# A nanobody against a bacterial stress-response A/B barrel domain-containing protein

Target sequence: MSRHQSFIHHVFFWLKNAKNQQDQAKLVAGLEKLRAIADITGFHIGIPAVTDRPVIDSSYDISLCIFFDTPEAQDAYQIDPLHLAFIDECKHLWERVIVYDSIDI

Starting nanobody, numbered sequentially along the chain: QVQLQESGGGLVQAGGSLRLSCAASGSTPNIDLMDWDRQAPGKQRELVATISKNGRIIYADSVKGRFTISRDNAKNTVYLQMNSLKPEDTAVYYCNAFVEVNPNEFERYWGQGTQVTVSS

Predicted complex (target, then binder):
Amino acid sequence: MSRHQSFIHHVFFWLKNAKNQQDQAKLVAGLEKLRAIADITGFHIGIPAVTDRPVIDSSYDISLCIFFDTPEAQDAYQIDPLHLAFIDECKHLWERVIVYDSIDI
Amino acid sequence: QVQLQESGGGLVQAGGSLRLSCAASGSTPNIDLMDWDRQAPGKQRELVATISKNGRIIYADSVKGRFTISRDNAKNTVYLQMNSLKPEDTAVYYCNAFVEVNPNEFERYWGQGTQVTVSS
């Protein structure tokens, strides 16, 4: 039953050329365009924090965290023309991608 | 797992042509993106060309108009036609494919590379 159950879409990117600043800038520029997609209620682009506890996996290059008020908003995001364009333009930059999707308890 | 096998490299005179092939095998049912990257001695690896299963193509500026990427989806094979070759095209050329390995987890698989040497 859809009752505004929050949905968090959290993506971690590893780049083919992790030390290439131009490739990193291209990925970030592509991600910034996603902000215009409707029904996003939170949006964060990040890099690994400078932390060193053994439980921390800081091997990724860029993280994306998007909040939606409903799972249906995430479904709409996935097929949005801006998201599809981002995929077409940036997927060649990626070495590895992991996605974590979560909902409210 | 996906295994990639490049072929078609070799020595060629400046102005010549080569055609590279890359066949994917193993657990290969839905490879979306197949790329050619290259690495010259002492340089960072760089994209040469990428092609999606839908036929969307990107070329590096340095090869645009000289190189043509194509793919045969039925054979899971990607090709790179390299014309008007220059000494600066000398590099190891790597085929690579971006694949969903588990739900919500994607990884790139790489071939071992094939040497292209362009003599002046």

All structures and binding effects here come from computation rather than measurement.

## CDR1 and the CDR3 strand

Round 1. The parent, meaning the best design so far, is the starting nanobody. What do Asp35Asn in CDR1 and Phe98Met in CDR3 do, given that Asp35 forms a salt bridge with target Lys16 and Phe98 rests against target Lys91, Trp94 and Val97?

Prediction: The variant ranks far lower, with no reliable binding position. Losing either the charge or the ring could be responsible. The parent stays until something outranks it.

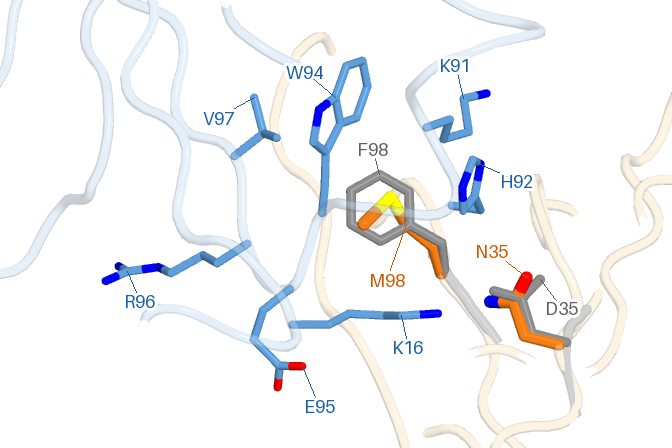
Phe98Met and Asp35Asn, overlaid on the parent's pose near target Lys16, Lys91 and Trp94, with old side chains gray, new ones orange and target residues blue. Only one of the repeated predictions is pictured each time, with dashes for its possible hydrogen bonds; the description keeps to bonds found in a majority of the models.

Round 2. Leu33 touches target Lys91 and His92, Asn104 pairs backbones with target Val99, and Glu105 bridges to target Arg96 while touching target Ile98. How do Leu33Arg, Asn104Asp and Glu105Tyr fare together?

Prediction: They are predicted to destabilize the complex greatly, leaving its arrangement uncertain. Arg33 might repel target Lys91, and tyrosine cannot form a salt bridge.

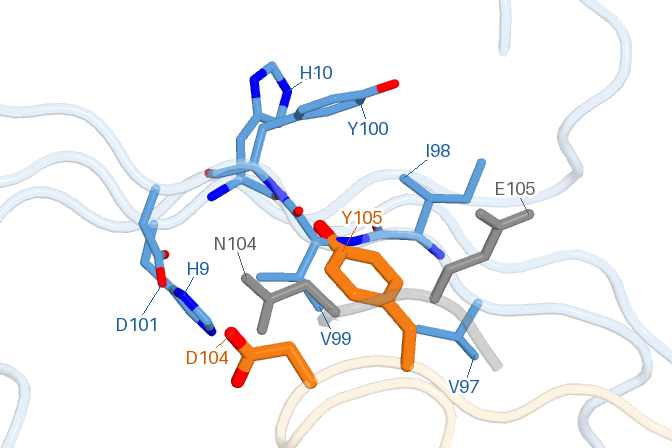
Asn104Asp and Glu105Tyr, overlaid on the parent's pose beside target Ile98 and Val99.

Round 3. What does Phe98Gln do alone, replacing the ring that lies on target Lys91, Trp94 and Val97?

Prediction: Predicted binding is much weaker. Gln98 makes no lasting contact, and packing against target Asp88, His92 and Val99 is lost elsewhere. A polar amide probably suits this nonpolar patch poorly.

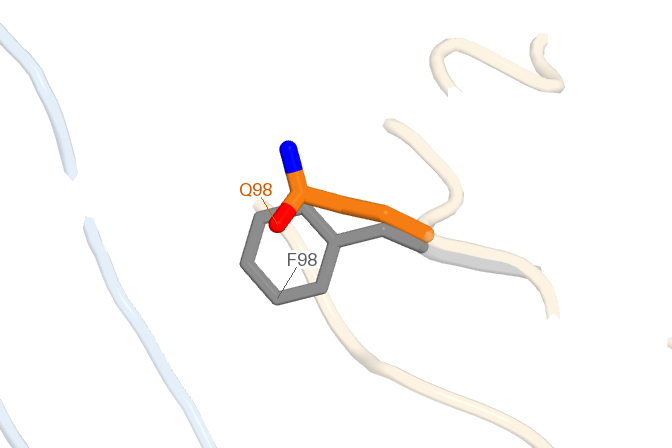
Phe98Gln, with the parent overlaid on the new pose and no target residue near enough to draw.

Round 4. Phe106 in CDR3 meets target Val97 with both backbone and side chain. What follows from Phe106Ile?

Prediction: The variant is inferior by the score. The backbone hydrogen bond survives and Asn104 gains one to target Val99, but binder residues 98 and 106 both stop packing on target Val97. Isoleucine, branched close to the backbone, may be the wrong shape.

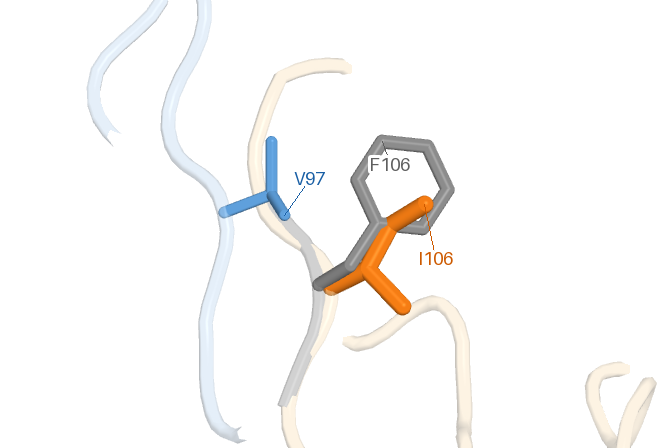
Phe106Ile beside target Val97.

## Contacts around the target's Lys91 and His92

Round 5. Thr50 in CDR2 touches target His92. Arg108 in CDR3 lies against target Lys16 and Glu95 and hydrogen-bonds to the target backbone at Lys91, Trp94 and Glu95. What about Thr50Gln with Arg108Asn?

Prediction: The pair ranks far lower and yields no dependable pose. Asparagine is probably too short to reproduce arginine's network, though Gln50 may share the blame.

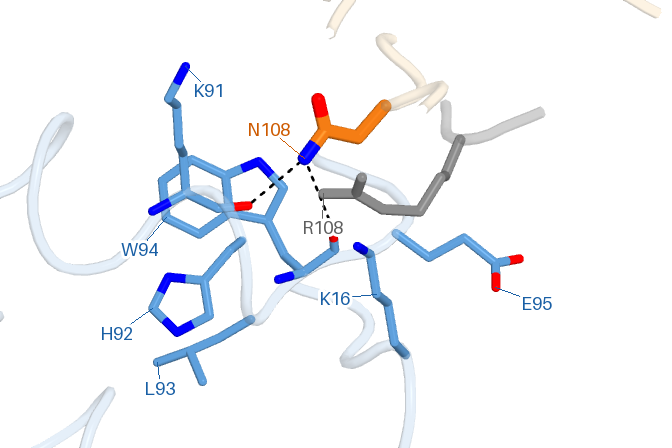
Arg108Asn near target Lys16, Lys91, Trp94 and Glu95.

Round 6. What if Phe98Leu replaces the ring on target Trp94 while Glu105Asp shortens the partner of target Arg96?

Prediction: These substitutions are predicted to diminish binding sharply, and the pose is unresolved. Both keep their general chemistry, so reach or shape may matter at one of the sites.

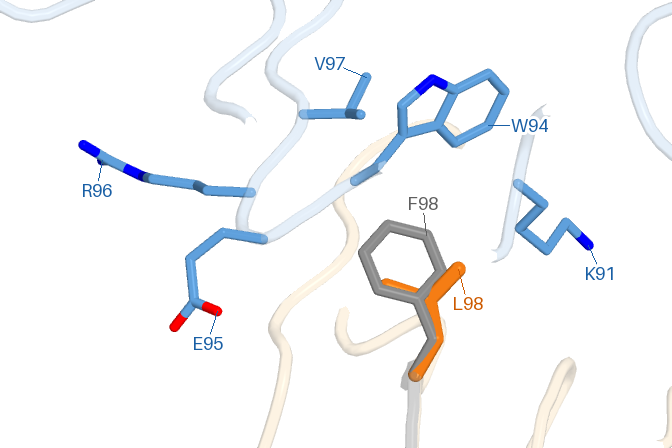
Phe98Leu, overlaid on the parent's pose near target Lys91, Trp94 and Val97.

Round 7. Phe98, Asn104 and Glu105 contact target Val97, Val99 and Arg96, respectively. How does the nonpolar trio Phe98Ile, Asn104Ile and Glu105Ala perform?

Prediction: It is far inferior by the score, without a trustworthy pose. Alanine gives up the salt bridge, one possible cause among three.

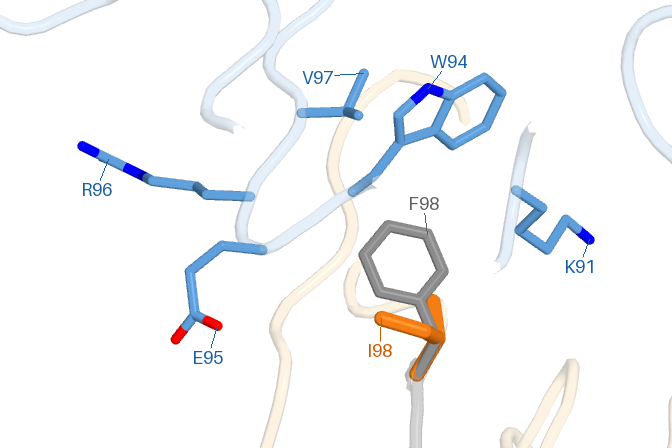
Phe98Ile, overlaid on the parent's pose near target Trp94 and Val97.

Round 8. Leu33 and Phe98 both touch target Lys91, and Glu105 pairs with target Arg96. What comes of Leu33Pro, Phe98Tyr and Glu105Lys?

Prediction: Predicted binding is much weaker, and no clear pose emerges. Lys105 could repel target Arg96, proline could distort CDR1, and tyrosine brings a hydroxyl to a nonpolar patch.

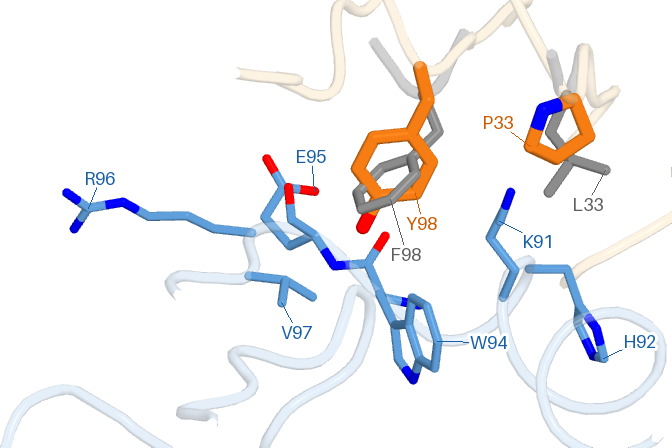
Phe98Tyr and Leu33Pro, overlaid on the parent's pose near target Lys91, His92 and Trp94.

Round 9. Asp32 bridges to target Lys91, Leu33 touches target Lys91 and His92, and Arg56 in CDR2 bridges to target Asp88. What happens with Asp32Trp, Leu33Phe and Arg56His?

Prediction: The ranking is essentially unchanged, so the parent stays. Trp32 grazes target Ile87, Phe33 takes up contact with target Lys91 as Phe98 loses it, and His56 hydrogen-bonds to target Asp88. Both salt bridges appear replaceable.

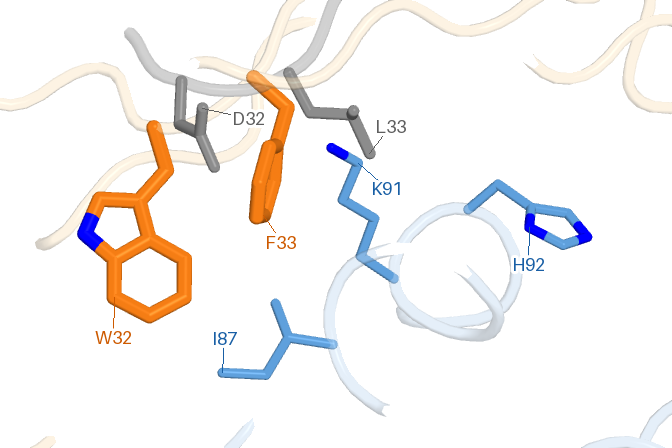
Leu33Phe and Asp32Trp near target Ile87, Lys91 and His92.

Round 10. What does Phe98Asp do to the site bordered by target Lys91, Trp94 and Val97?

Prediction: It is predicted to destabilize the complex severely, with no convincing pose. Despite the nearby lysine, burying a short, charged side chain here is probably costly.

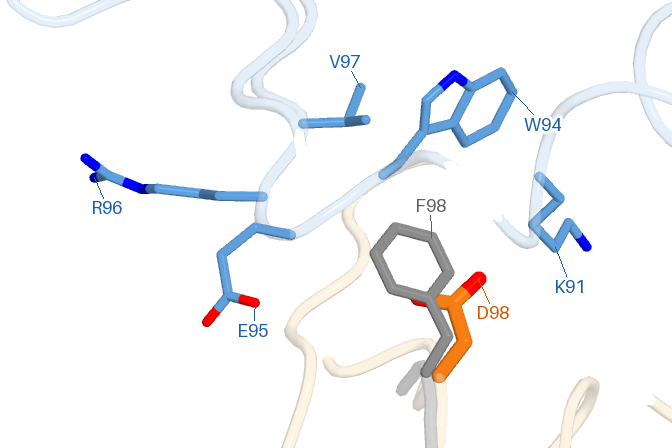
Phe98Asp, overlaid on the parent's pose near target Lys91, Trp94 and Val97.

Round 11. Thr50 sits against target His92, and Glu107 in CDR3 bridges to target Arg96. How do Thr50Arg and Glu107Ala compare?

Prediction: The variant ranks far lower. Arg50 gains a salt bridge to target Asp88, but Ala107 only brushes target Glu95 and Arg96. Leu33 comes off target His92 and Phe106 off target Val97, suggesting that the new bridge cannot offset the lost packing.

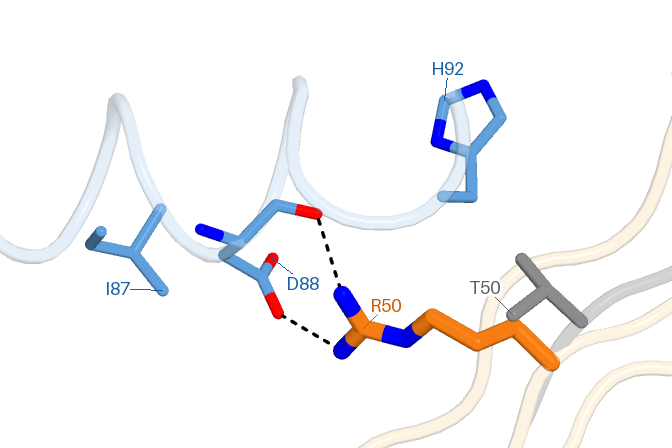
Thr50Arg near target Asp88 and His92.

Round 12. Asp32 pairs with target Lys91, and Arg108 hydrogen-bonds to that residue's backbone. What is the effect of Asp32Tyr with Arg108Val?

Prediction: They are predicted to diminish binding greatly, leaving the pose in doubt. Since round 9 tolerates an aromatic residue at 32, the loss of arginine is the likelier cause.

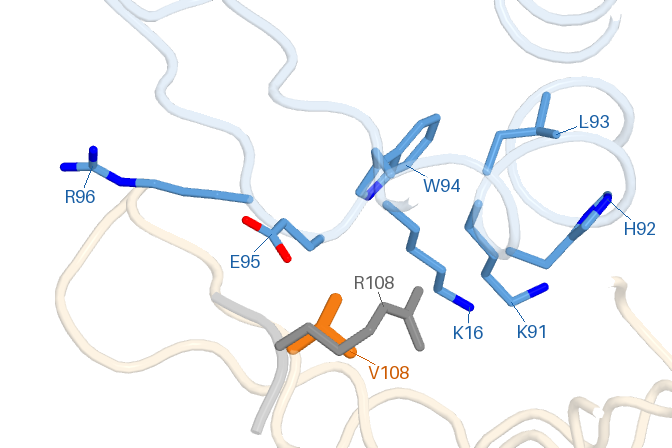
Arg108Val near target Lys91, Trp94 and Glu95.

Round 13. Asp35 attracts target Lys16, whereas Arg108 holds a like charge close to it. What if Asp35Arg and Arg108Leu are combined?

Prediction: The result is far inferior by the score, with no settled pose. Leucine lacks arginine's side-chain hydrogen bonds, and Arg35 probably turns an attraction into repulsion.

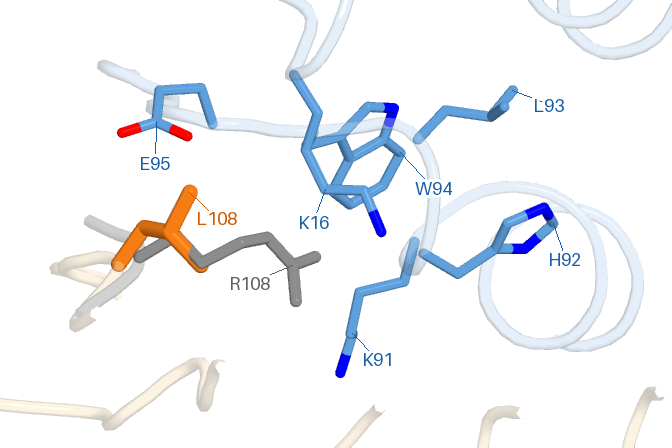
Arg108Leu, overlaid on the parent's pose near target Lys16, Trp94 and Glu95.

## The loops facing the target's Trp94 and Arg96

Round 14. Ile58 in CDR2 skims target Asp88, Glu89 and His92, while Phe98 covers target Lys91, Trp94 and Val97. What do Ile58Leu and Phe98Leu do?

Prediction: Predicted binding is stronger, and this becomes the parent. Leu58 remains marginal, Leu98 packs against target Lys91 and Trp94, and framework Gln44 reaches target Asn20. These contacts do not clearly explain the gain. Leucine can evidently serve at 98, which casts suspicion on Glu105Asp in round 6, although that variant also lacks Leu58.

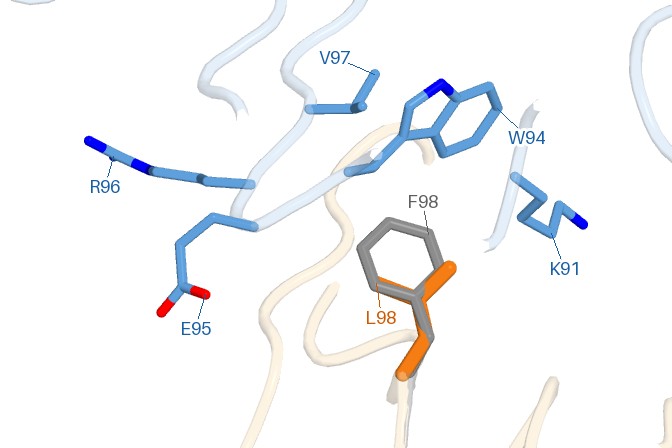
Phe98Leu near target Lys91, Trp94 and Val97.

Round 15. In this parent, Glu107 makes only glancing contact with target Glu95 and Arg96. What does Glu107Leu change?

Prediction: It is predicted to boost binding and is carried forward. Leu107 packs against target Arg96, though Gln44 loses its packing on target Asn20. Leucine probably covers the nonpolar stem of the arginine, while Glu105 still pairs with its charge.

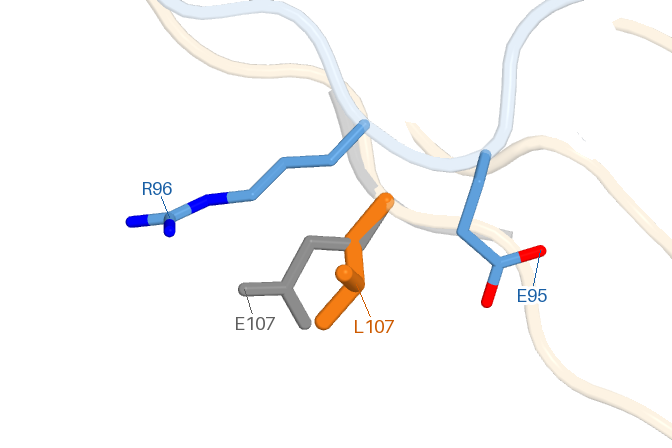
Glu107Leu beside target Glu95 and Arg96.

Round 16. Leu98 touches target Lys91 and Trp94, Glu105 bridges to target Arg96, and Phe106 lies on target Val97. How do Leu98Ile, Glu105Tyr and Phe106Tyr fare?

Prediction: They rank far lower. Ile98 and Tyr106 keep their predecessors' contacts, and Tyr105 packs against target Arg96 and Ile98, but Asp32 stops packing on target Lys91. The missing salt bridge at 105 is a plausible cause, though it is not tested alone.

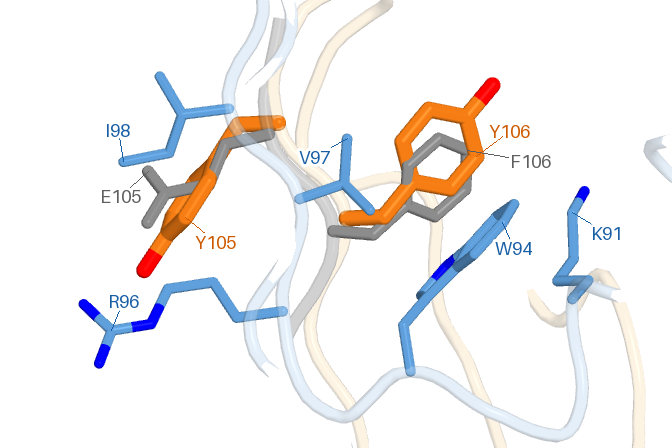
Phe106Tyr and Glu105Tyr near target Arg96, Val97 and Ile98.

Round 17. Asp32 bridges to target Lys91, Leu33 touches target Lys91 and His92, and Phe106 contacts target Val97. What follows from Asp32Val, Leu33Ala and Phe106Leu?

Prediction: The variant is superior by the score and becomes the parent. Val32 hardly reaches target Lys91, but Ala33 packs against it and Ser52 gains a hydrogen bond to it. Leu106 keeps target Val97 and adds target Trp94, while Leu58 settles on target Glu89. Smaller side chains may allow a closer fit, though the credit cannot be divided.

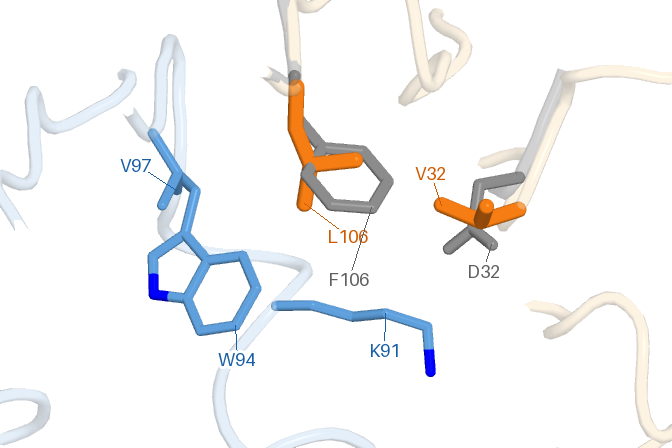
Phe106Leu and Asp32Val near target Lys91, Trp94 and Val97.

Round 18. Ala33 and Leu98 both rest on target Lys91, with Leu98 also touching target Trp94. What do Ala33Met and Leu98Tyr do?

Prediction: Predicted binding is much weaker, with no credible pose, so the parent stays. Two larger side chains may crowd the site, or the hydroxyl may fit poorly.

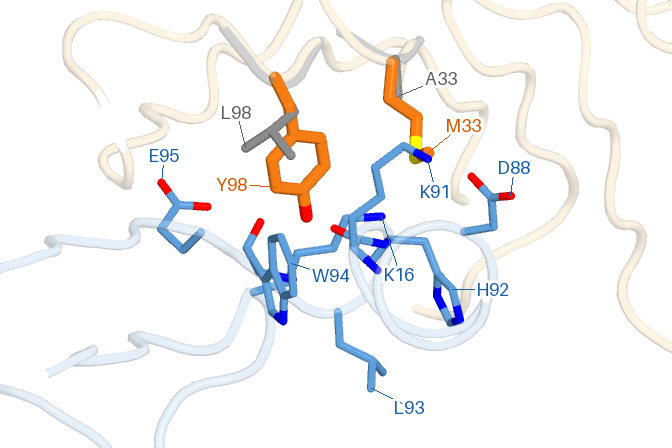
Leu98Tyr and Ala33Met, overlaid on the parent's pose near target Lys91, His92 and Trp94.

## What this target wants

The best design, from round 17, carries Asp32Val, Leu33Ala, Ile58Leu, Phe98Leu, Phe106Leu and Glu107Leu. It ranks far higher than the start, and its interface is predicted with confidence.

Final sequence: QVQLQESGGGLVQAGGSLRLSCAASGSTPNIVAMDWDRQAPGKQRELVATISKNGRILYADSVKGRFTISRDNAKNTVYLQMNSLKPEDTAVYYCNALVEVNPNELLRYWGQGTQVTVSS

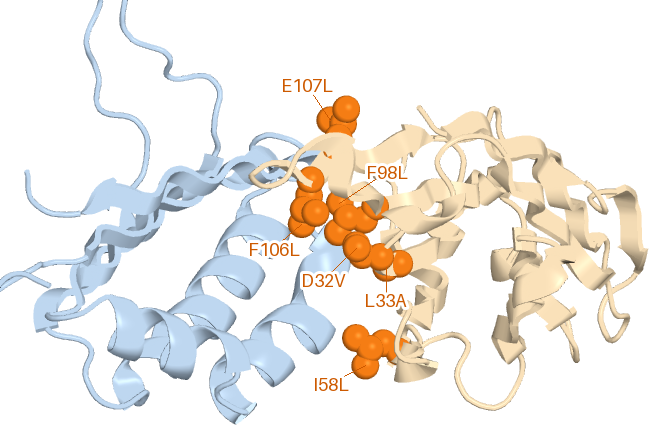
The final complex, with the target pale blue, the binder pale orange and side chains that differ from the start as orange spheres.

The predictions favor a CDR3 that pairs backbones with the target's strand, through binder residues 104, 106 and 108 opposite target Val99, Val97 and Glu95. They favor nonpolar side chains of suitable shape around it: leucines at binder 98 and 106 against target Trp94, and at binder 107 against target Arg96.

They also favor keeping binder Glu105 for target Arg96, Arg108 for its backbone hydrogen bonds, Asp35 and the untested Asp37 for target Lys16, and Thr50 for target His92. Every variant altering binder 35, 50, 105 or 108 ranks far lower, though always with other substitutions present. Binder positions 32, 33 and 56 appear more forgiving.

The clearest things to avoid, each tested alone, are glutamine or aspartate at binder 98 and isoleucine at binder 106.